Mutating a minibinder against M-phase inducer phosphatase 3

The target was the rhodanese domain of human M-phase inducer phosphatase 3, a cell-cycle regulator. Its site combined an exposed strand edge with a hydrophobic patch bordered by charged residues.

Target sequence: LIEKFYVIDCRYPYEYLGGHIQGALNLYSQEELFNFFLKKPIVPLDTQKRIIIVFHCEFSSERGPRMCRCLREEDRSLNQYPALYYPELYILKGGYRDFFPEYMELCE

Starting minibinder, 84 residues: MKKSKKEKKERRKKIRRIMKKLKKLRGLKSNQELGEDPYIKAATMTAEYYEKNNIESDGIYVINLISDMIAALEQLLAEAEAAQ

A model of the two together, with the target as the first chain:
């Protein structure tokens, strides 16, 4: 069961405003990312429900993977091993550049 | 190359065919009504693949836009067909 699902577009706002995956959140700085996910961590209603976070940027070669790792690193620092607020993180390989031509109808 | 361009065109045709069938079986008016389902399915299948093949990830998984999203759409289609 999936309680919450997030697609995080790590591109700059001008890129996001030019077109993005439907429903994606534009979080392009560590400060924004930590404020959204770690200031008040999202807690599932029970342990069987999952929170899934998918990161991408334009190519998903640098900005997206870096933001994903930053969230994991701060999550680790806030918890005693092996606990994590967000144990399931995903990177969308290819980024928006590869996504748009294939799945244009899923973008806005 | 030229080979990959032809493969890309066939891939897009396959994706559109699967989404058309899913839309019909689910009674959807547009592919956007699939919402989060394709991403959730792709993420779930990717995590299961890592675990089954003992690929170390530390809970950080890579979804391949081409292969993993298509497989997710195929599985959603199979599930929709089975529910009839």
């Amino acid at each position: 069961l999936i309680e919450k699902f997030y697609v995080i577009d790590c591109r700059y706002p001008y890129e996001y405003l030019g077109g993005h995956i439907q429903g994606a959140l534009n979080l392009y700085s560590q400060e924004e990312l930590f404020n959204f996910f770690l200031k008040k961590p999202i807690v599932p209603l029970d342990t069987q429900k999952r929170i899934i976070i998918v990161f991408h940027c334009e190519f998903s070669s640098e900005r997206g993977p870096r933001m994903c790792r930053c969230l994991r690193e701060e999550d680790r620092s806030l918890n005693q091993y092996p606990a994590l607020y967000y144990p399931e993180l995903y990177i969308l390989k290819g980024g928006y550049r590869d996504f748009f031509p294939e799945y244009m109808e899923l973008c806005e | 190359m030229k080979k990959s361009k032809k493969e890309k065109k066939e891939r897009r045709k396959k994706i559109r065919r699967i989404m058309k069938k899913l839309k019909k079986l689910r009674g959807l008016k547009s592919n956007q009504e699939l919402g989060e389902d394709p991403y959730i399915k792709a993420a779930t299948m990717t995590a299961e693949y890592y675990e089954k093949n003992n690929i170390e990830s530390d809970g950080i998984y890579v979804i391949n836009l081409i292969s993993d999203m298509i497989a997710a759409l195929e599985q959603l289609l199979a599930e929709a067909e089975a529910a009839q």

All structures and outcomes here came from computation, not experiment. Each variant was built on the baseline, the best design up to that point. Mutated residues belong to the binder and their contact partners to the target; other binder residues are labelled as such.

The first variant was I60P/L65V. I60 lay against C68, R72 and L89, and L65 against L92, D98, F99 and Y103. The pair was flagged for a large predicted affinity loss. No reliable binding arrangement emerged, perhaps because proline distorted the binder strand that paired with the target.

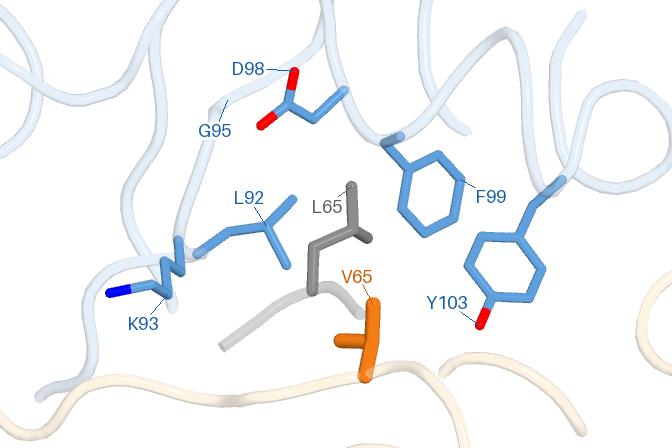
L65V near L92, F99 and Y103, with the old side chain gray, the new one orange and target residues blue. Only one of the repeated predictions is pictured each time, with dashes for its possible hydrogen bonds; a bond that most other predictions lack is treated as absent in the text.

V62F/L65F changed the valine resting on K93 and the same leucine. The modelled interface was far less stable. The binder could not be placed with confidence; two added rings may have crowded the site.

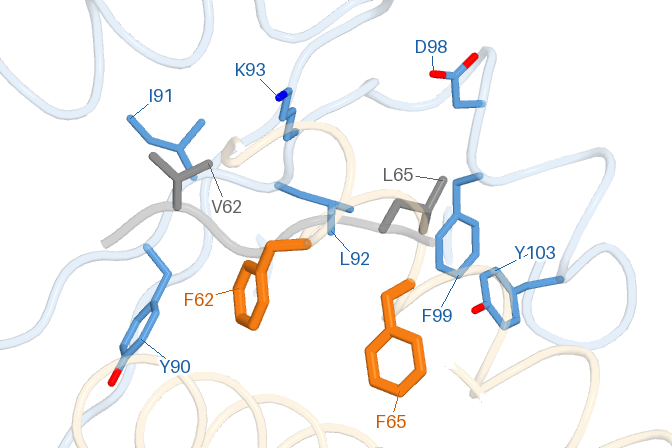
V62F/L65F laid onto the earlier pose, near target L92, K93 and F99.

A47K replaced an alanine that only grazed Y90. Following this mutation, the complex showed improved predicted binding, and the variant became the baseline. K47 reached E88, probably helped by its length and opposite charge, although no salt bridge appeared.

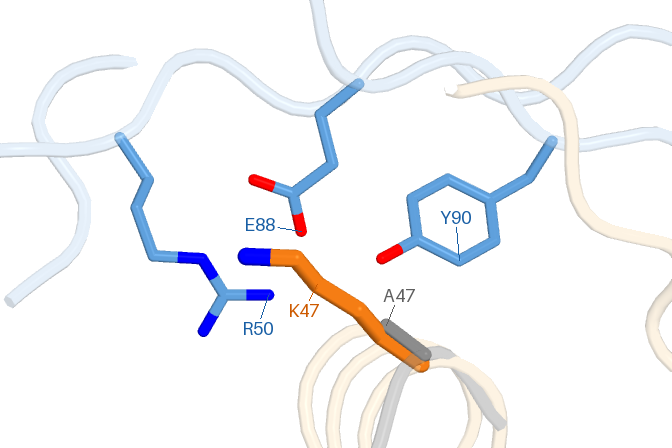
A47K with target R50, E88 and Y90.

In Q32R/N64D, Q32 had touched Q22 and hydrogen-bonded to the backbone of E105 and C107, while N64 had brushed K93. Were the pair adopted, the target would be expected to be held about equally tightly, so the baseline stayed. R32 traded the E105 bond for a salt bridge with E108, possibly an even exchange, and D64 remained peripheral.

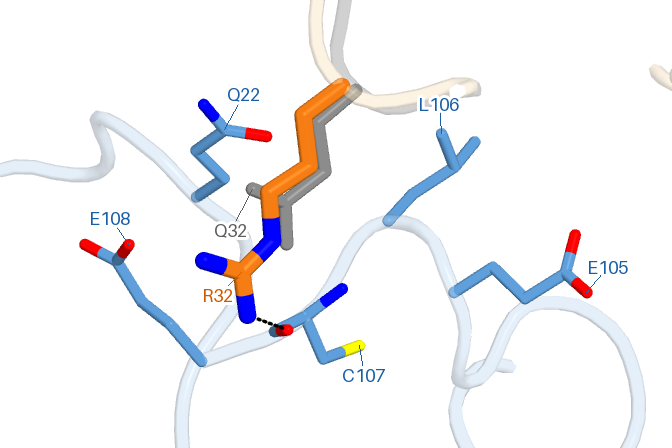
Q32R with target Q22, C107 and E108.

R11P/R12K altered two arginines salt-bridged to E102, with R12 also touching P101. With these mutations, the binder's predicted hold loosened sharply. Both bridges vanished, though K12 still touched E102, and the binder shifted, its M19 leaving L106. Proline may have disrupted the first helix, compounding the lost charge pairing.

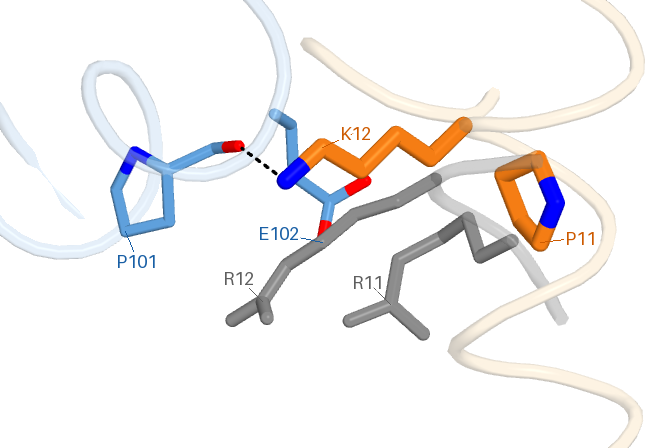
R11P/R12K with target P101 and E102.

N64Q/M69Y changed the asparagine near K93 and a methionine lying on Y103. This variant was dropped, predicted to bind far worse. Q64 remained marginal, while Y69 touched both Y103 and L106. Contacts elsewhere were both gained and lost, leaving the size of the decline unexplained.

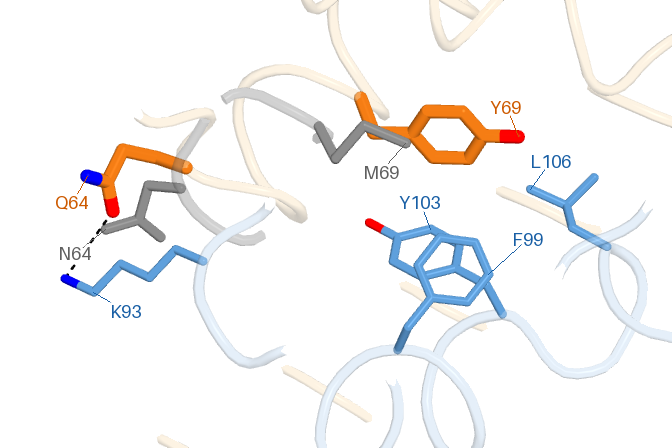
N64Q/M69Y with target K93, Y103 and L106.

Q32V replaced the glutamine that contacted Q22, E105 and C107. It was flagged for a large computed affinity loss. V32 found no lasting partner, and binder E36 and I40 lost F5 and I2, respectively. A short, branched side chain unable to hydrogen-bond apparently anchored the second helix poorly.

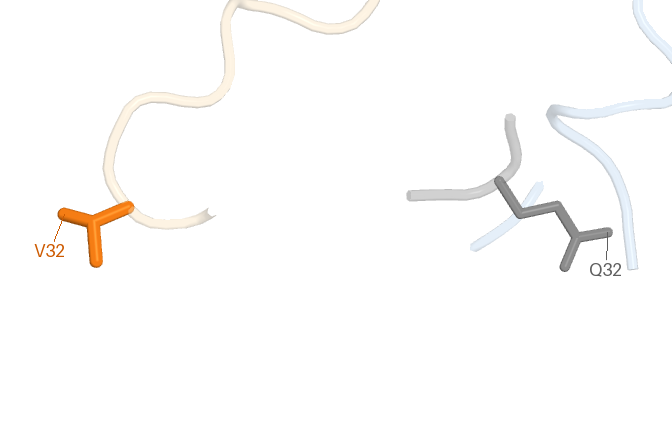
Q32V with the old binder laid onto the new pose and no target residue close enough to draw.

In D58Q/M69V, D58 had formed salt bridges with R72 and R76, and M69 had rested on Y103. The resulting interface was predicted to be less stable. V69 still met Y103, but Q58 kept only the backbone hydrogen bond to R72. Losing a negative charge beside two arginines was a likely cost, though it was not tested alone.

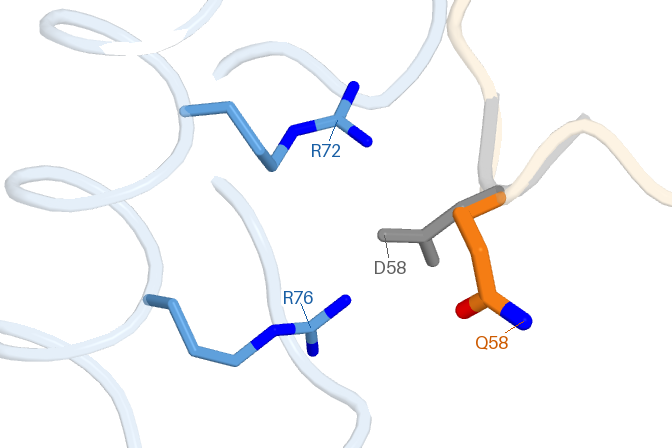
D58Q with target R72 and R76.

T46Y enlarged a residue with no consistent target contact. Following the change, the complex showed impaired predicted binding. Y46 found no partner either, and binder L65 lost contact with G94, which hardly explained the result.

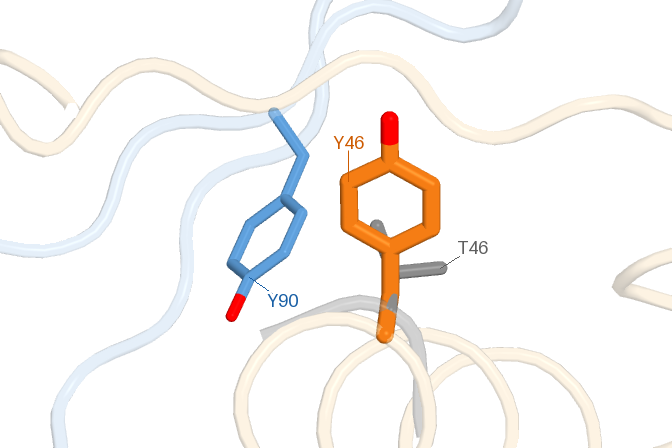
T46Y near target Y90.

P38F/L65V changed a proline without a target partner and the leucine set among L92, K93, G94, D98 and F99. With the pair adopted, the target was expected to be held more tightly, and this became the baseline. F38 covered Y103 and L106, while V65 stayed in its pocket and gained a backbone hydrogen bond with K93. Added hydrophobic burial and removal of a helical proline may have outweighed the contacts lost by binder Q32 and E36, but neither mutation was isolated.

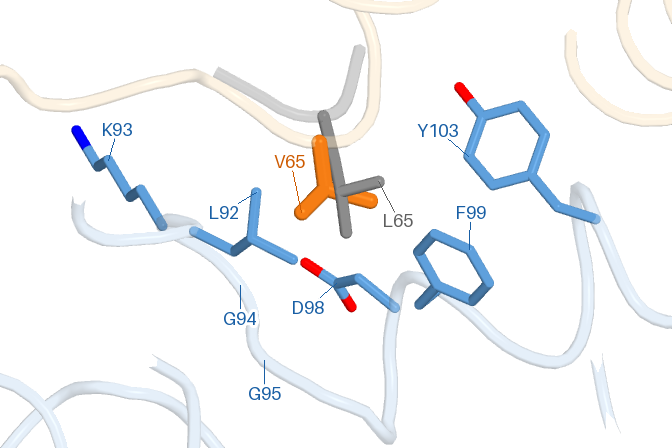
L65V with target L92, K93, F99 and Y103.

R11Y/I40Y replaced the arginine paired with E102 and an isoleucine lying on I2 and F5. With both changes, the modelled hold loosened. Y11 touched E102 without a salt bridge, and Y40 turned to E3 and I52, hydrogen-bonding to R50. These contacts apparently did not repay the lost charge pair and hydrophobic fit.

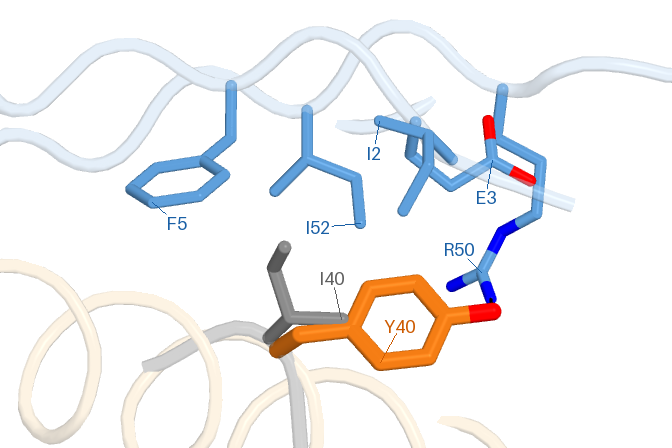
I40Y with target I2, F5, R50 and I52.

R12K alone altered the arginine that touched P101 and bridged to E102. The variant was discarded, as it was predicted to bind worse. K12 only skimmed both residues, suggesting that charge alone could not replace arginine's reach and broad tip.

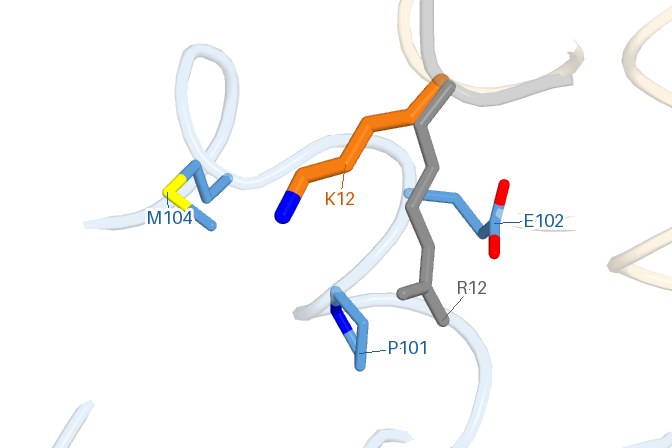
R12K with target P101, E102 and M104.

In M1G/D37V/Y39L/N54G, only Y39 had steadily contacted the target, at F5, V7, I21, F99 and L106. The set was flagged for a predicted affinity gain and became the baseline. L39 settled on F5 and L92, while the other three still had no partners. Binder R12 and R16 now formed salt bridges with E105, R12 giving up its bridge to E102. The smaller leucine may have let the helices reseat, though no single mutation could be credited.

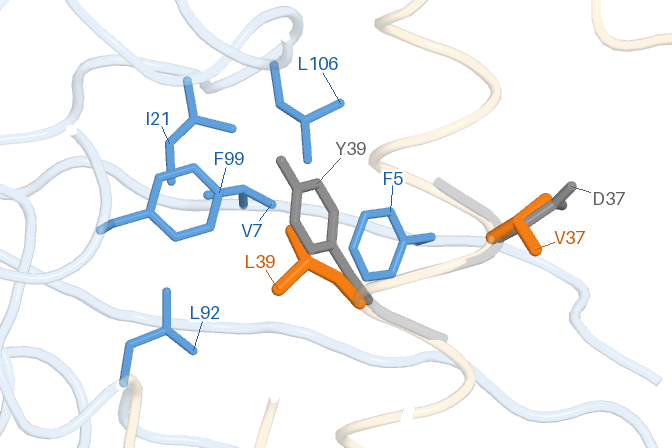
D37V/Y39L with target F5, L92 and F99.

R12I/I63F changed R12, now contacting E102, M104 and E105, and I63, which lay on Y90 and L92. The modelled interface was about as stable as before, and the baseline stood. I12 touched only E102, while F63 added V54 and preserved the backbone bonds to I91 and K93. Extra packing along the strand possibly offset the lost polar contacts.

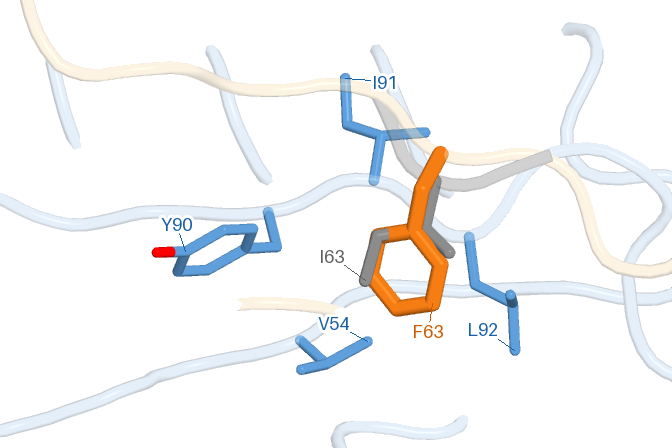
I63F with target V54, Y90 and L92.

R12E/E36K/I40N/V65A altered that same arginine, E36 on F5, I40 on I2 and F5, and V65 on L92, D98 and F99. Following these mutations, predicted binding was impaired. E12 lost the E105 bridge, K36 scarcely reached F5, N40 kept its neighbours, and A65 lost D98 and F99. An acid facing acids and thinner hydrophobic packing were both plausible causes.

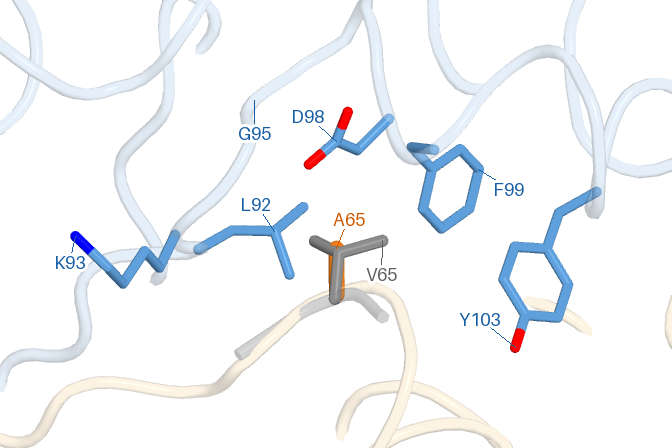
V65A with target L92, D98 and F99.

In I15K/L34V/I40L/T44W, I15 had touched E102 and Y103, L34 had touched L106, I40 had covered I2 and F5, and T44 had hydrogen-bonded to R50. Were the set adopted, the target was predicted to be held far more weakly. K15 gained a salt bridge with E102, and V34 and L40 kept their partners. However, W44 lost the hydrogen bond and binder K47 sat close to the likewise positive R50, both possible penalties.

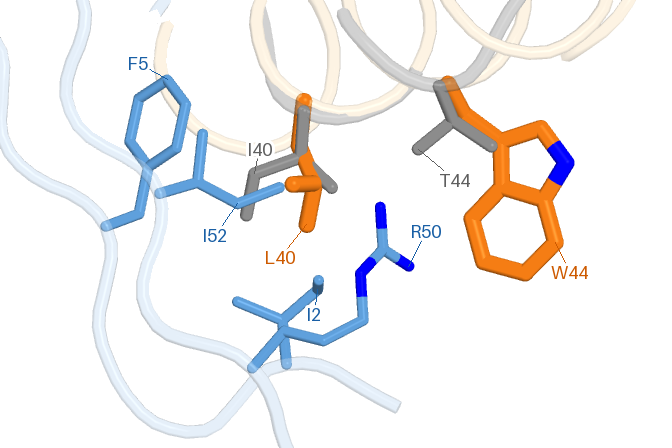
I40L/T44W with target I2, F5 and R50.

R11V/I40M again changed the arginine bridged to E102 and the isoleucine on I2 and F5. With this pair, the computed hold slackened. M40 kept both partners, but V11 hardly reached E102. The missing bridge may have mattered even though binder R12 formed one, as may repulsion between binder K47 and target R50.

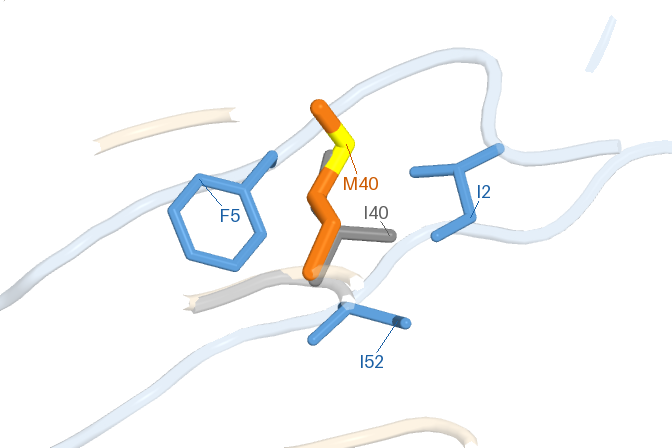
I40M with target I2, F5 and I52.

L73I altered a leucine at the fringe of Y103. The variant brought no clear gain or loss in predicted binding and was not kept. I73 was equally peripheral, which probably made the swap easy to tolerate.

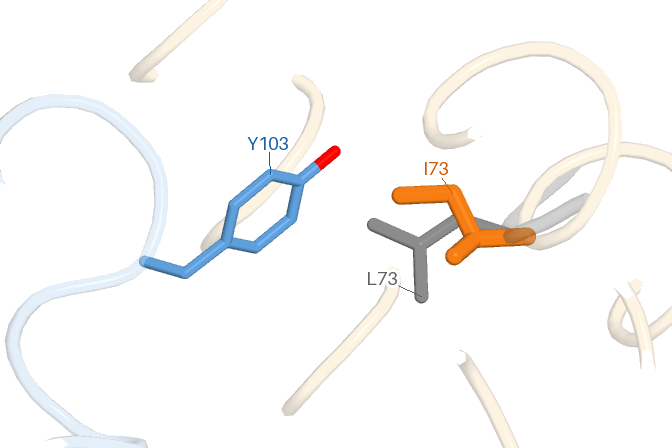
L73I near target Y103.

I15L/K47I changed I15, on E102 and Y103, and K47, on E88 and Y90. It was flagged as making little difference to predicted affinity, and the baseline remained. L15 retained Y103 and I47 retained E88, suggesting that reach mattered more than charge at position 47.

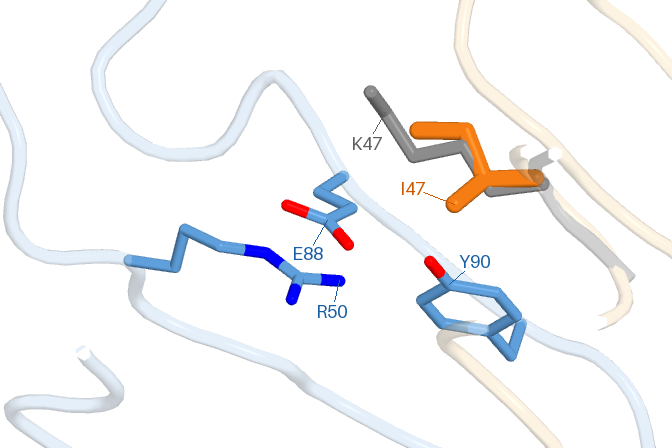
K47I with target R50, E88 and Y90.

The best design combined A47K, P38F/L65V and M1G/D37V/Y39L/N54G. Its interface was confidently modelled, and it was predicted to bind far better than the start.

Final sequence: GKKSKKEKKERRKKIRRIMKKLKKLRGLKSNQELGEVFLIKAATMTKEYYEKNGIESDGIYVINVISDMIAALEQLLAEAEAAQ

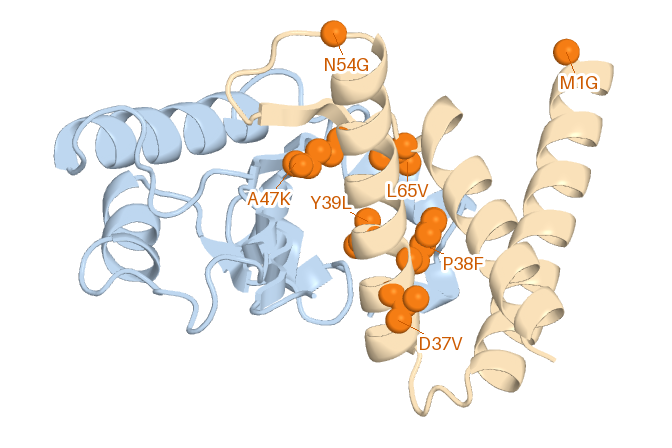
The whole final complex, with the target pale blue, the binder pale orange and side chains that differ from the start as orange spheres.

Overall, the predictions favored a binder whose residues 59 to 65 paired backbone to backbone with target L89, I91 and K93. Around that strand they favored well-sized hydrophobic side chains: an aromatic at binder position 38 over target Y103 and L106, with leucine at 39, isoleucine at 40 and 60, valine at 65 and methionine at 69. Most of these preferences came from combined mutations.

At the rim, they favored arginines at binder positions 11, 12 and 16 facing target E102 and E105, an acid at 58 facing target R72 and R76, a long polar side chain at 32, a small hydrogen-bonding one at 44, and enough length at 47 to reach target E88. They argued against prolines in the binder's strand or first helix, removing its salt bridges, and adding rings indiscriminately, since variants with new aromatics at 11, 40, 44, 46, 62, 65 or 69 all fared worse.